Student: The target is RuvC, a bacterial nuclease that resolves Holliday junctions. Our site mixes greasy helical side chains with charged groups and exposed backbone, so a nanobody has to cover nonpolar surface without stranding polar atoms.

The target sequence is MTAPAELVLGIDPGTARTGYGLVQHTASGGLRMVAYGVIETEAGQPMGERLLRLESELEALLAEHRPAGAGVERLYFDRNVSSALTVGQARGVVLLMLARHAIPMTEYTPREVKQAVVGYGGADKKQMQAMVRLLLEMDHEPRPDDAADALAIAICHAHASRTRQRLQEAG

The starting nanobody is QVQLQESGGGLVQPGGSLRLSCAASGSILRIYSIGWYRQPPGKQREWVATIAVSGNTLYADSVKGRFAISRDNAKNTVYLQMNDLKPEDTAVYYCNALLFKGGSWGQGTQVTVSS

Structure prediction before any mutation:
Amino acid sequence: MTAPAELVLGIDPGTARTGYGLVQHTASGGLRMVAYGVIETEAGQPMGERLLRLESELEALLAEHRPAGAGVERLYFDRNVSSALTVGQARGVVLLMLARHAIPMTEYTPREVKQAVVGYGGADKKQMQAMVRLLLEMDHEPRPDDAADALAIAICHAHASRTRQRLQEAG
Amino acid sequence: QVQLQESGGGLVQPGGSLRLSCAASGSILRIYSIGWYRQPPGKQREWVATIAVSGNTLYADSVKGRFAISRDNAKNTVYLQMNDLKPEDTAVYYCNALLFKGGSWGQGTQVTVSS
């Protein structure tokens, strides 16, 4: 093997629950799941303490795995200002931690993630979860939903980084 | 770029069979998972089946047990074998690679199931 397979991270930020997924290209051209899960905080704790918990768990994750790049889902602000603010706070911690570890990141819309995982932007949740299982060769669909969403983002980033690399080499 | 061309559509009676082909350029099938999609008259495009780079397959519930997706790397082609066709399978069928913003939809191939 001439070079190690690239490990990429997908993150679905939230104050109560932040999903993460780690995905690696295989030598055969497919993808493999390395790790996934959810970072949880307690709703009754002050926001500063919840964000500190998120920071601590992210630090452990990033220090252990050292991904080469990360995908993060772009925020949606069209309905609930209060929900948008709390997600934004969690997202800020995620962006800070990625920058601290010098991990490049790219934002993706939900439509872009669906396009990369199922092949069209209108995929429903059931189709997304089944396709994540298929593409990562998992024995079962990933749970909980936040972790499955993060794995989908990781798949999207893995596809996008290969496409971007090829366009840059051509141009 | 990824380039894919659909063929094999036609008019068939209910209960009949057709095999669609998705011809790929270069080494696409070794690098990308391939999906089949269809657009029924007056409806949005919907997912039908996928064959992953690994060779594993997944089907929409509406076609499970009737359709089979397969790959022939020597001919650089993905096939969709459609059996026990029903009028609701009438659609333009498309193939596309699972990649970020790189694929574009072709003209598709028309499948019409009518008595």

Tutor: Numbering runs sequentially along each chain, without antibody conventions. All structures and binding effects here are computed, not measured, and may be mistaken. We compare each variant with the incumbent, the best design so far.

Student: Binder Ser33, in CDR1, grazes target Leu135. Is Ser33Arg a downgrade?

Tutor: Yes, a large predicted downgrade. Arginine hydrogen-bonds to the target backbone at Ala116 and Val117, but binder Thr50 and Leu98 lose contact with target Leu134 and Leu135, respectively. Its bulk may disturb that packing.

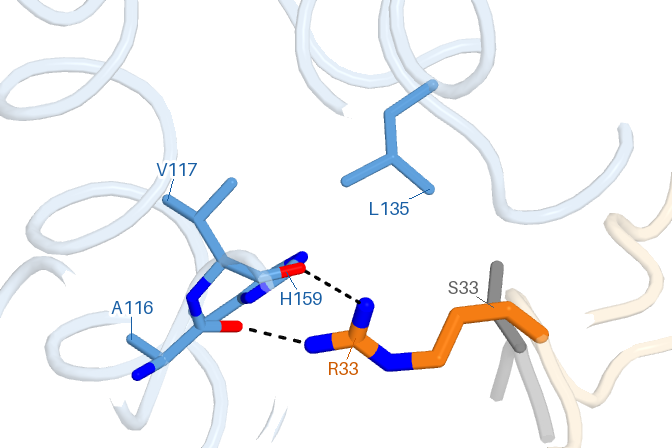
Ser33Arg near target Ala116, Val117 and Leu135, with the old side chain gray, the new one orange and target residues blue. The close-ups each come from a single predicted structure, whose polar contacts are dashed; the description keeps to bonds found in a majority of the models.

Student: Binder Ala52, in CDR2, rests on target Leu134. What is the net effect of Ala52Ile?

Tutor: A predicted gain, making this the incumbent. Isoleucine also reaches target Leu135 and Glu137, probably filling nonpolar space that alanine leaves empty. Binder Ser54 now hydrogen-bonds to that glutamate.

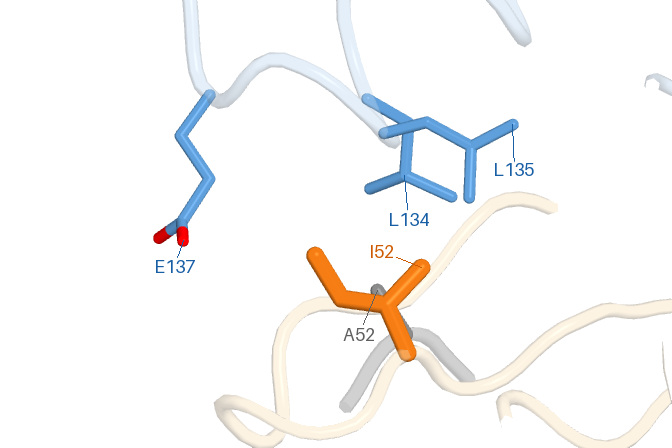
Ala52Ile beside target Leu134, Leu135 and Glu137.

Student: Binder Leu99, in CDR3, brushes target Gln115, Ala116 and Thr163. Does Leu99Phe enhance binding?

Tutor: No, predicted binding is diminished. The ring meets target His159, but binder Phe100 loses that same contact, so the neighbors may be competing.

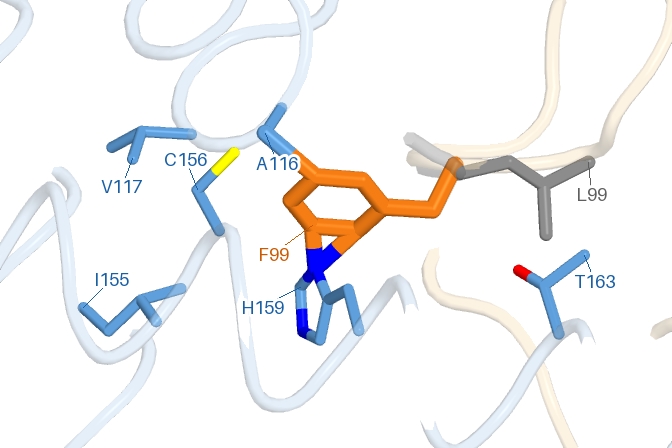
Leu99Phe near target Ala116, His159 and Thr163.

Student: Binder Ile31 contacts target Arg162 and Arg166, Ile52 touches target Leu134, Leu135 and Glu137, and Leu98 meets target Leu135. How would affinity compare with Ile31Trp, Ile52Phe and Leu98Met together?

Tutor: Predicted affinity is far lower, and no reliable pose emerges. Crowding is plausible, but we cannot single out one mutation.

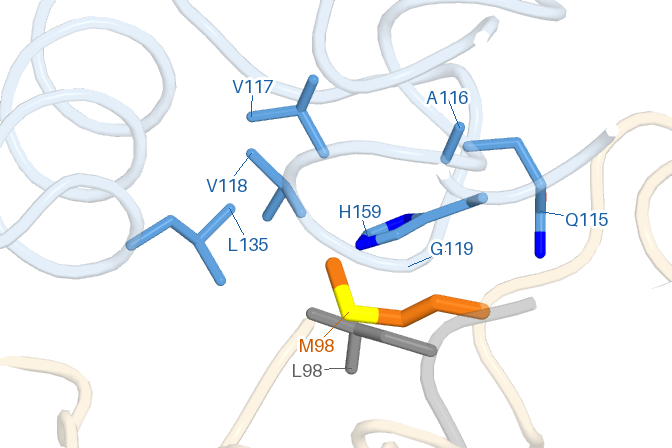
Leu98Met, one of this variant's mutations, near target Val118, Gly119 and Leu135.

Student: Binder Leu58, in CDR2, lies across target Ala130, Met131 and Leu134. Should Leu58Val count as a downgrade?

Tutor: Yes, a large one in the predictions. Valine keeps only target Leu134 and seems too short to span this helix face. A new salt bridge from binder Lys101 to target Glu112 does not compensate.

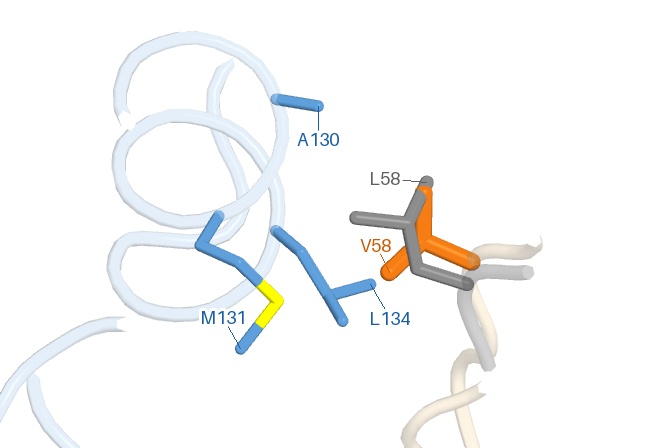
Leu58Val against target Ala130, Met131 and Leu134.

Student: Binder Phe100 nestles among target Tyr108, Glu112, Cys156, His159 and Ala160. What does Phe100Asn do overall?

Tutor: It gives a predicted net gain and becomes the incumbent. Asparagine hardly engages the target, but the pose shifts: binder Tyr32 meets target Gly29 and Gly30 and hydrogen-bonds to the backbone of Leu135. Perhaps the phenylalanine holds the nanobody in a less favorable orientation.

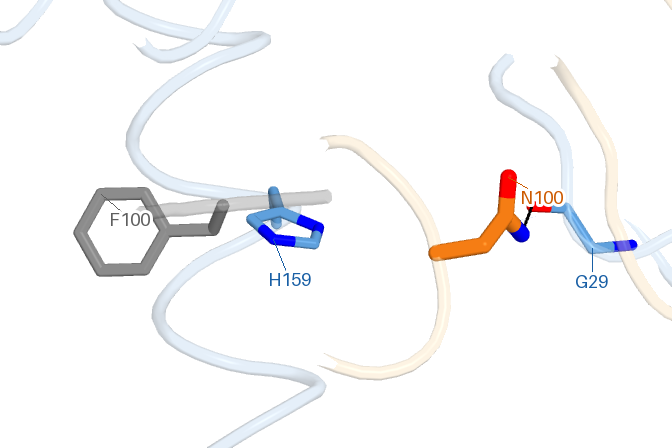
Phe100Asn near target Gly29 and His159, with the old binder laid onto the new pose.

Student: Binder Ser54 now only skims target Glu137. Is binding enhanced by Ser54Tyr?

Tutor: No, it is predicted to fall sharply. Tyrosine leans on that glutamate while binder Ile52 loses it, suggesting little tolerance for bulk here.

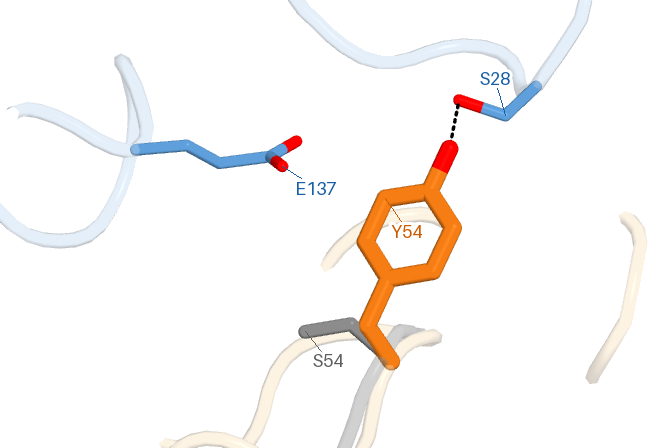
Ser54Tyr near target Ser28 and Glu137.

Student: Binder Ser33 grazes target Leu135, Leu58 covers target Ala130 and Met131, and Leu98 touches target Gly119 while its backbone bonds to His159. Imagine Ser33Ala, Leu58Asn and Leu98Met together.

Tutor: Expect lower affinity. Alanine stays peripheral, methionine reaches target Val118 and Met131, and asparagine makes only glancing contact. Lost packing at binder position 58 is a plausible cause, though it is not isolated.

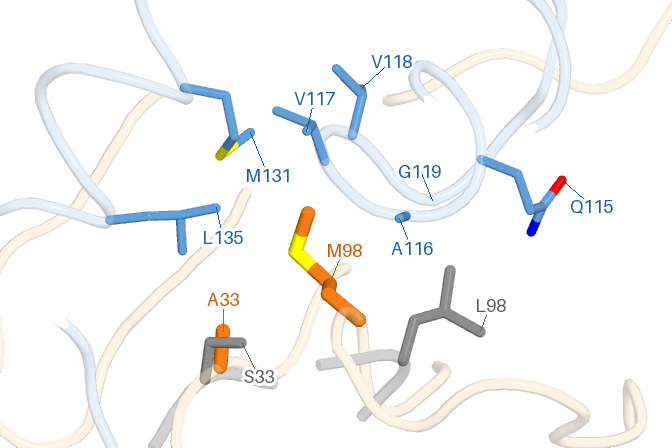
Leu98Met and Ser33Ala near target Val118, Met131 and Leu135.

Student: Binder Val53 has no steady partner, Leu98 touches target Gly119 and His159, and Leu99 also engages that histidine. Is combining Val53Asn, Leu98Pro and Leu99Asn a downgrade?

Tutor: No, a predicted upgrade, and all three carry forward. Asn53 hydrogen-bonds to the backbone of target Gly29, Pro98 sits against target Ala116 and Gly119, and Asn99 pairs backbone to backbone with that alanine. The pose shifts, bringing binder Arg30 to target Glu6 and His25. Proline may stiffen CDR3 usefully, but the credit belongs to the set.

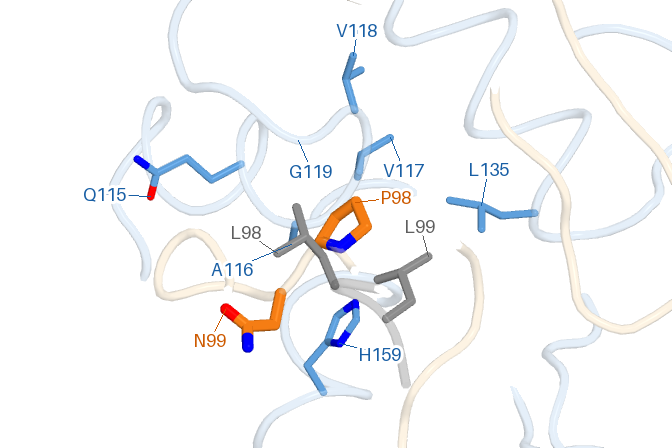
Leu98Pro and Leu99Asn near target Ala116, Gly119 and His159.

Student: Binder Arg30 forms a salt bridge with target Glu6 and hydrogen bonds with His25 and Ser161, though it lies near positive Arg162. What is the net effect of Arg30Trp?

Tutor: Essentially none is predicted, so the incumbent stays. The new residue contacts target Gln168 and bonds through its backbone to Arg164. These contacts, and relief from charge repulsion, may offset the lost network.

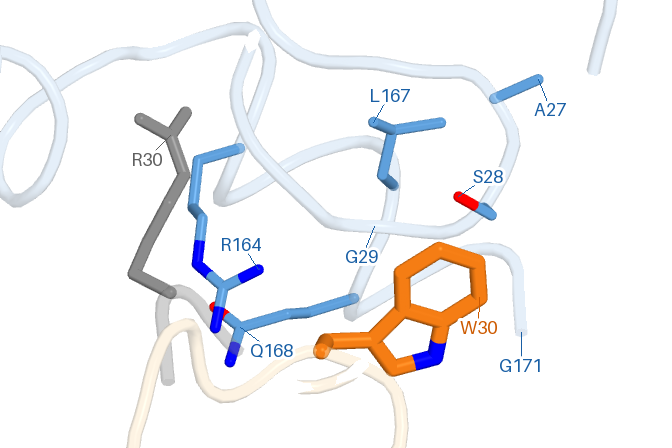
Arg30Trp near target Arg164 and Gln168, with the old binder laid onto the new pose.

Student: Binder Tyr32 sits among target His25, Gly30, Leu31, Ala158 and His159, Leu58 covers target Ala130 and Met131, and Asn100 makes only faint contacts. Do Tyr32Pro, Leu58Ser and Asn100Val together enhance binding?

Tutor: No, predicted binding is greatly diminished. Proline touches only target Gly29, serine only Leu134, and valine nothing steadily. Shrinking two packed side chains probably hurts, but their shares are unknown.

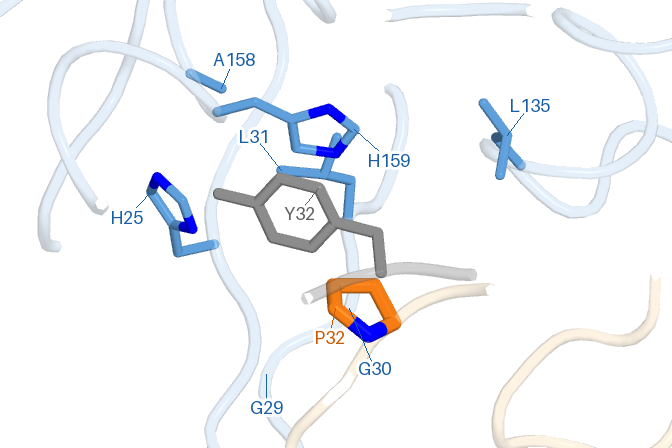
Tyr32Pro, one of this variant's mutations, near target His25, Gly29 and Leu31.

Student: Suppose the only change is Leu58Gln, at that same contact with target Ala130 and Met131. How does affinity compare?

Tutor: It is computed to be lower. Glutamine keeps target Ala130 but loses Met131. It has the length, yet a polar amide probably suits this greasy surface poorly.

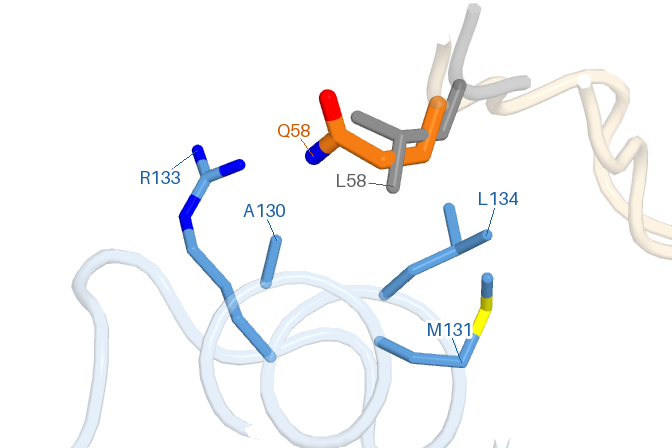
Leu58Gln beside target Ala130, Met131 and Leu134.

Student: Binder Gly102, in CDR3, just brushes target Gln115. Would Gly102Asp be a downgrade?

Tutor: Yes, a predicted downgrade. Aspartate finds no steady partner, and binder Arg30 loses target Glu6 and His25. The loop may need glycine's flexibility, though the contacts do not settle it.

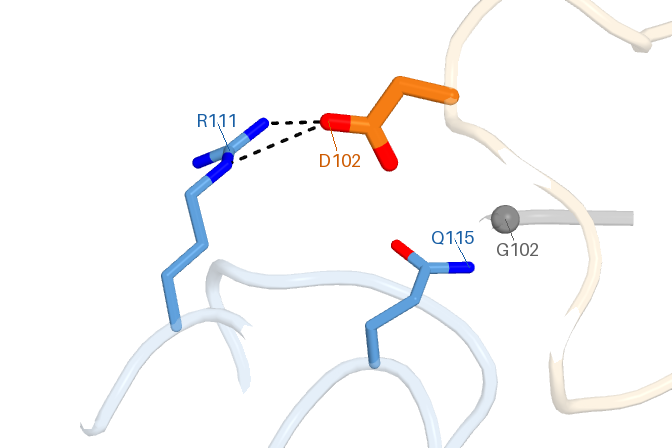
Gly102Asp near target Arg111 and Gln115, with the old binder laid onto the new pose.

Student: Binder Ile52 contacts target Leu134, Leu135 and Glu137, Asn56 skims that patch, and Leu58 covers target Ala130 and Met131. What is the net effect of Ile52Tyr, Asn56Met and Leu58Ile?

Tutor: A large predicted loss, without a trustworthy pose. Tyrosine may be too big and isoleucine may branch too near the backbone, but their effects cannot be separated.

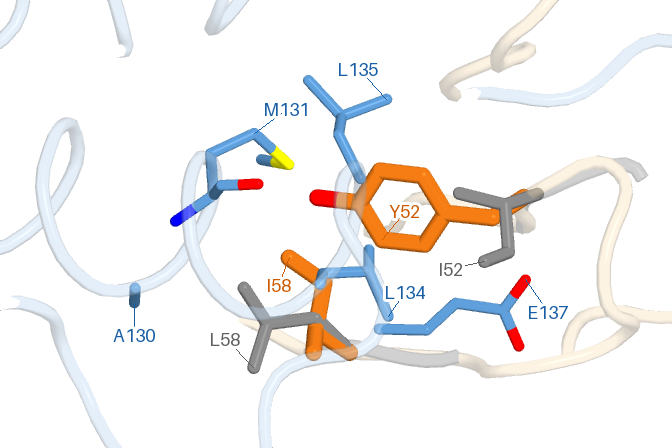
Ile52Tyr and Leu58Ile near target Met131, Leu134 and Leu135, with the variant laid onto the earlier pose.

Student: Binder Tyr32 hydrogen-bonds to target His25 and Ala158, Ile52 rests on the target's leucine pair, and framework-adjacent Asn96 grazes target Gly119. Is binding enhanced by Tyr32Phe, Ile52Tyr and Asn96Arg?

Tutor: No, it is predicted to be much weaker, again with no dependable pose. Every variant with a ring at binder position 52 behaves this way, which is suggestive, although each carries other mutations.

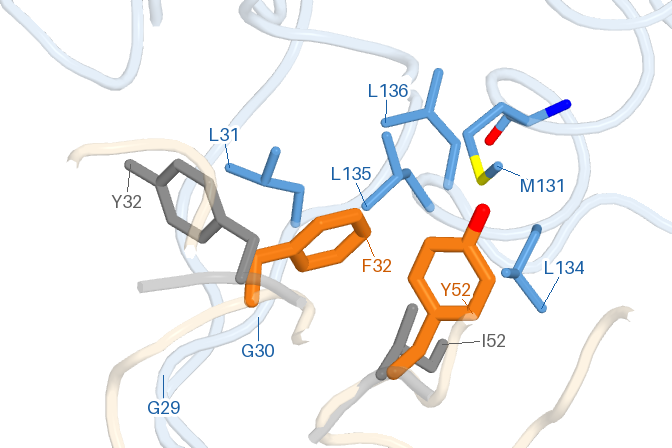
Tyr32Phe and Ile52Tyr near target Leu31, Leu134 and Leu135, with the variant laid onto the earlier pose.

Student: Imagine Ile52Glu alone, replacing the contact with target Leu134, Leu135 and Glu137. How would that compare?

Tutor: Modelled affinity is far lower, and the placement is uncertain. A carboxylate would presumably be stripped of water against the leucines and repelled by target Glu137.

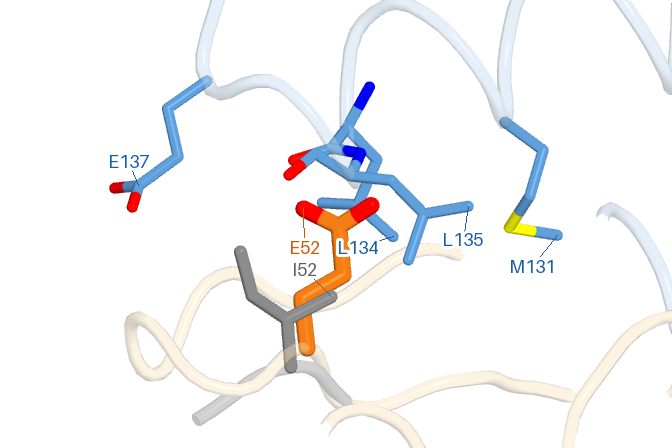
Ile52Glu near target Leu134, Leu135 and Glu137, with the variant laid onto the earlier pose.

Student: Binder Ser54 hydrogen-bonds to target Glu137 in the incumbent. Is Ser54Arg a downgrade?

Tutor: Yes, by prediction. Arginine forms a salt bridge with that glutamate, but binder Arg30 loses target Glu6 and His25. As with tyrosine, a large side chain seems to suit this spot less well than serine.

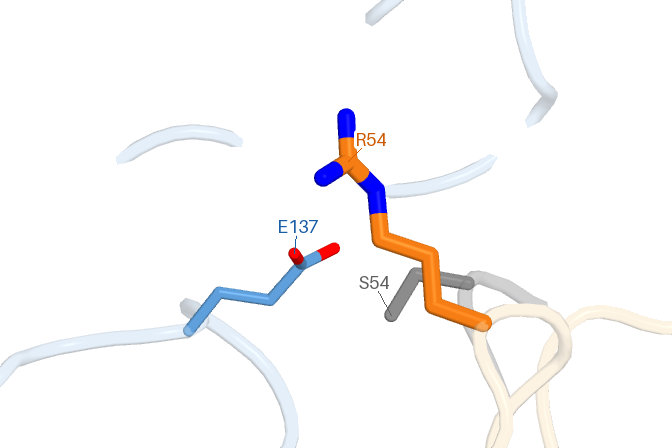
Ser54Arg beside target Glu137.

Student: Binder Tyr32 has its hydrogen bonds to target His25 and Ala158, and lies against Gly30, Leu31 and His159. What is the net effect of Tyr32Leu?

Tutor: No appreciable change is predicted, and the incumbent stays. Leucine contacts target Gly30, Leu31 and Leu135, so nonpolar packing may substitute for the hydrogen bonds. Binder Arg30 also loses target Glu6 here, so that loss alone is a weak explanation for the earlier declines.

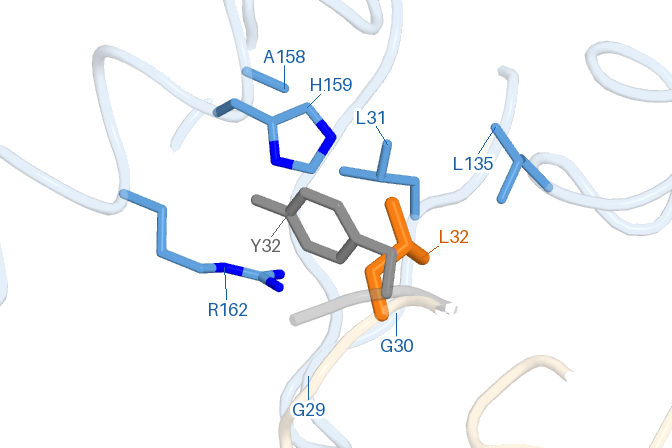
Tyr32Leu near target Gly30, Leu31 and Leu135.

Student: Which design is best overall?

Tutor: The one carrying Ala52Ile, Val53Asn, Leu98Pro, Leu99Asn and Phe100Asn. It has a confidently modelled interface and is predicted to bind far better than the start.

Its sequence is QVQLQESGGGLVQPGGSLRLSCAASGSILRIYSIGWYRQPPGKQREWVATIINSGNTLYADSVKGRFAISRDNAKNTVYLQMNDLKPEDTAVYYCNAPNNKGGSWGQGTQVTVSS

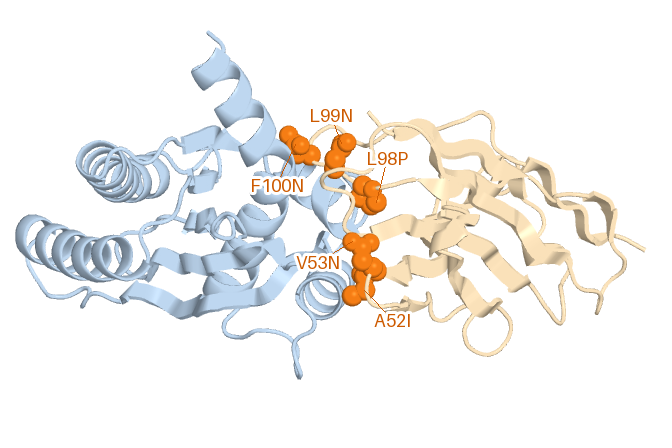
The final complex, with the target pale blue, the binder pale orange and side chains that differ from the start as orange spheres.

Student: So what does this target want from a binder?

Tutor: The predictions favor aliphatic cover for target Ala130, Met131, Leu134 and Leu135: isoleucine at binder position 52 and leucine at 58, supported by Trp47 and Thr50. Nearby, they prefer a small serine at 54, facing target Glu137.

They also favor binder Asn53, Pro98 and Asn99 as a set, engaging the target around Gly29, Ala116 and Gly119, while binder Tyr37 bonds to the backbone of target Val118. Asparagine is preferred to phenylalanine at binder position 100. CDR1 allows more choice, with arginine or tryptophan at 30 and tyrosine or leucine at 32.

They argue against negative charge and probably rings at binder position 52, shorter or polar residues at 58, bulk at 33 and 54, phenylalanine at 99 and aspartate at 102. An added hydrogen bond or salt bridge is no guarantee of better predicted binding when the surrounding fit suffers.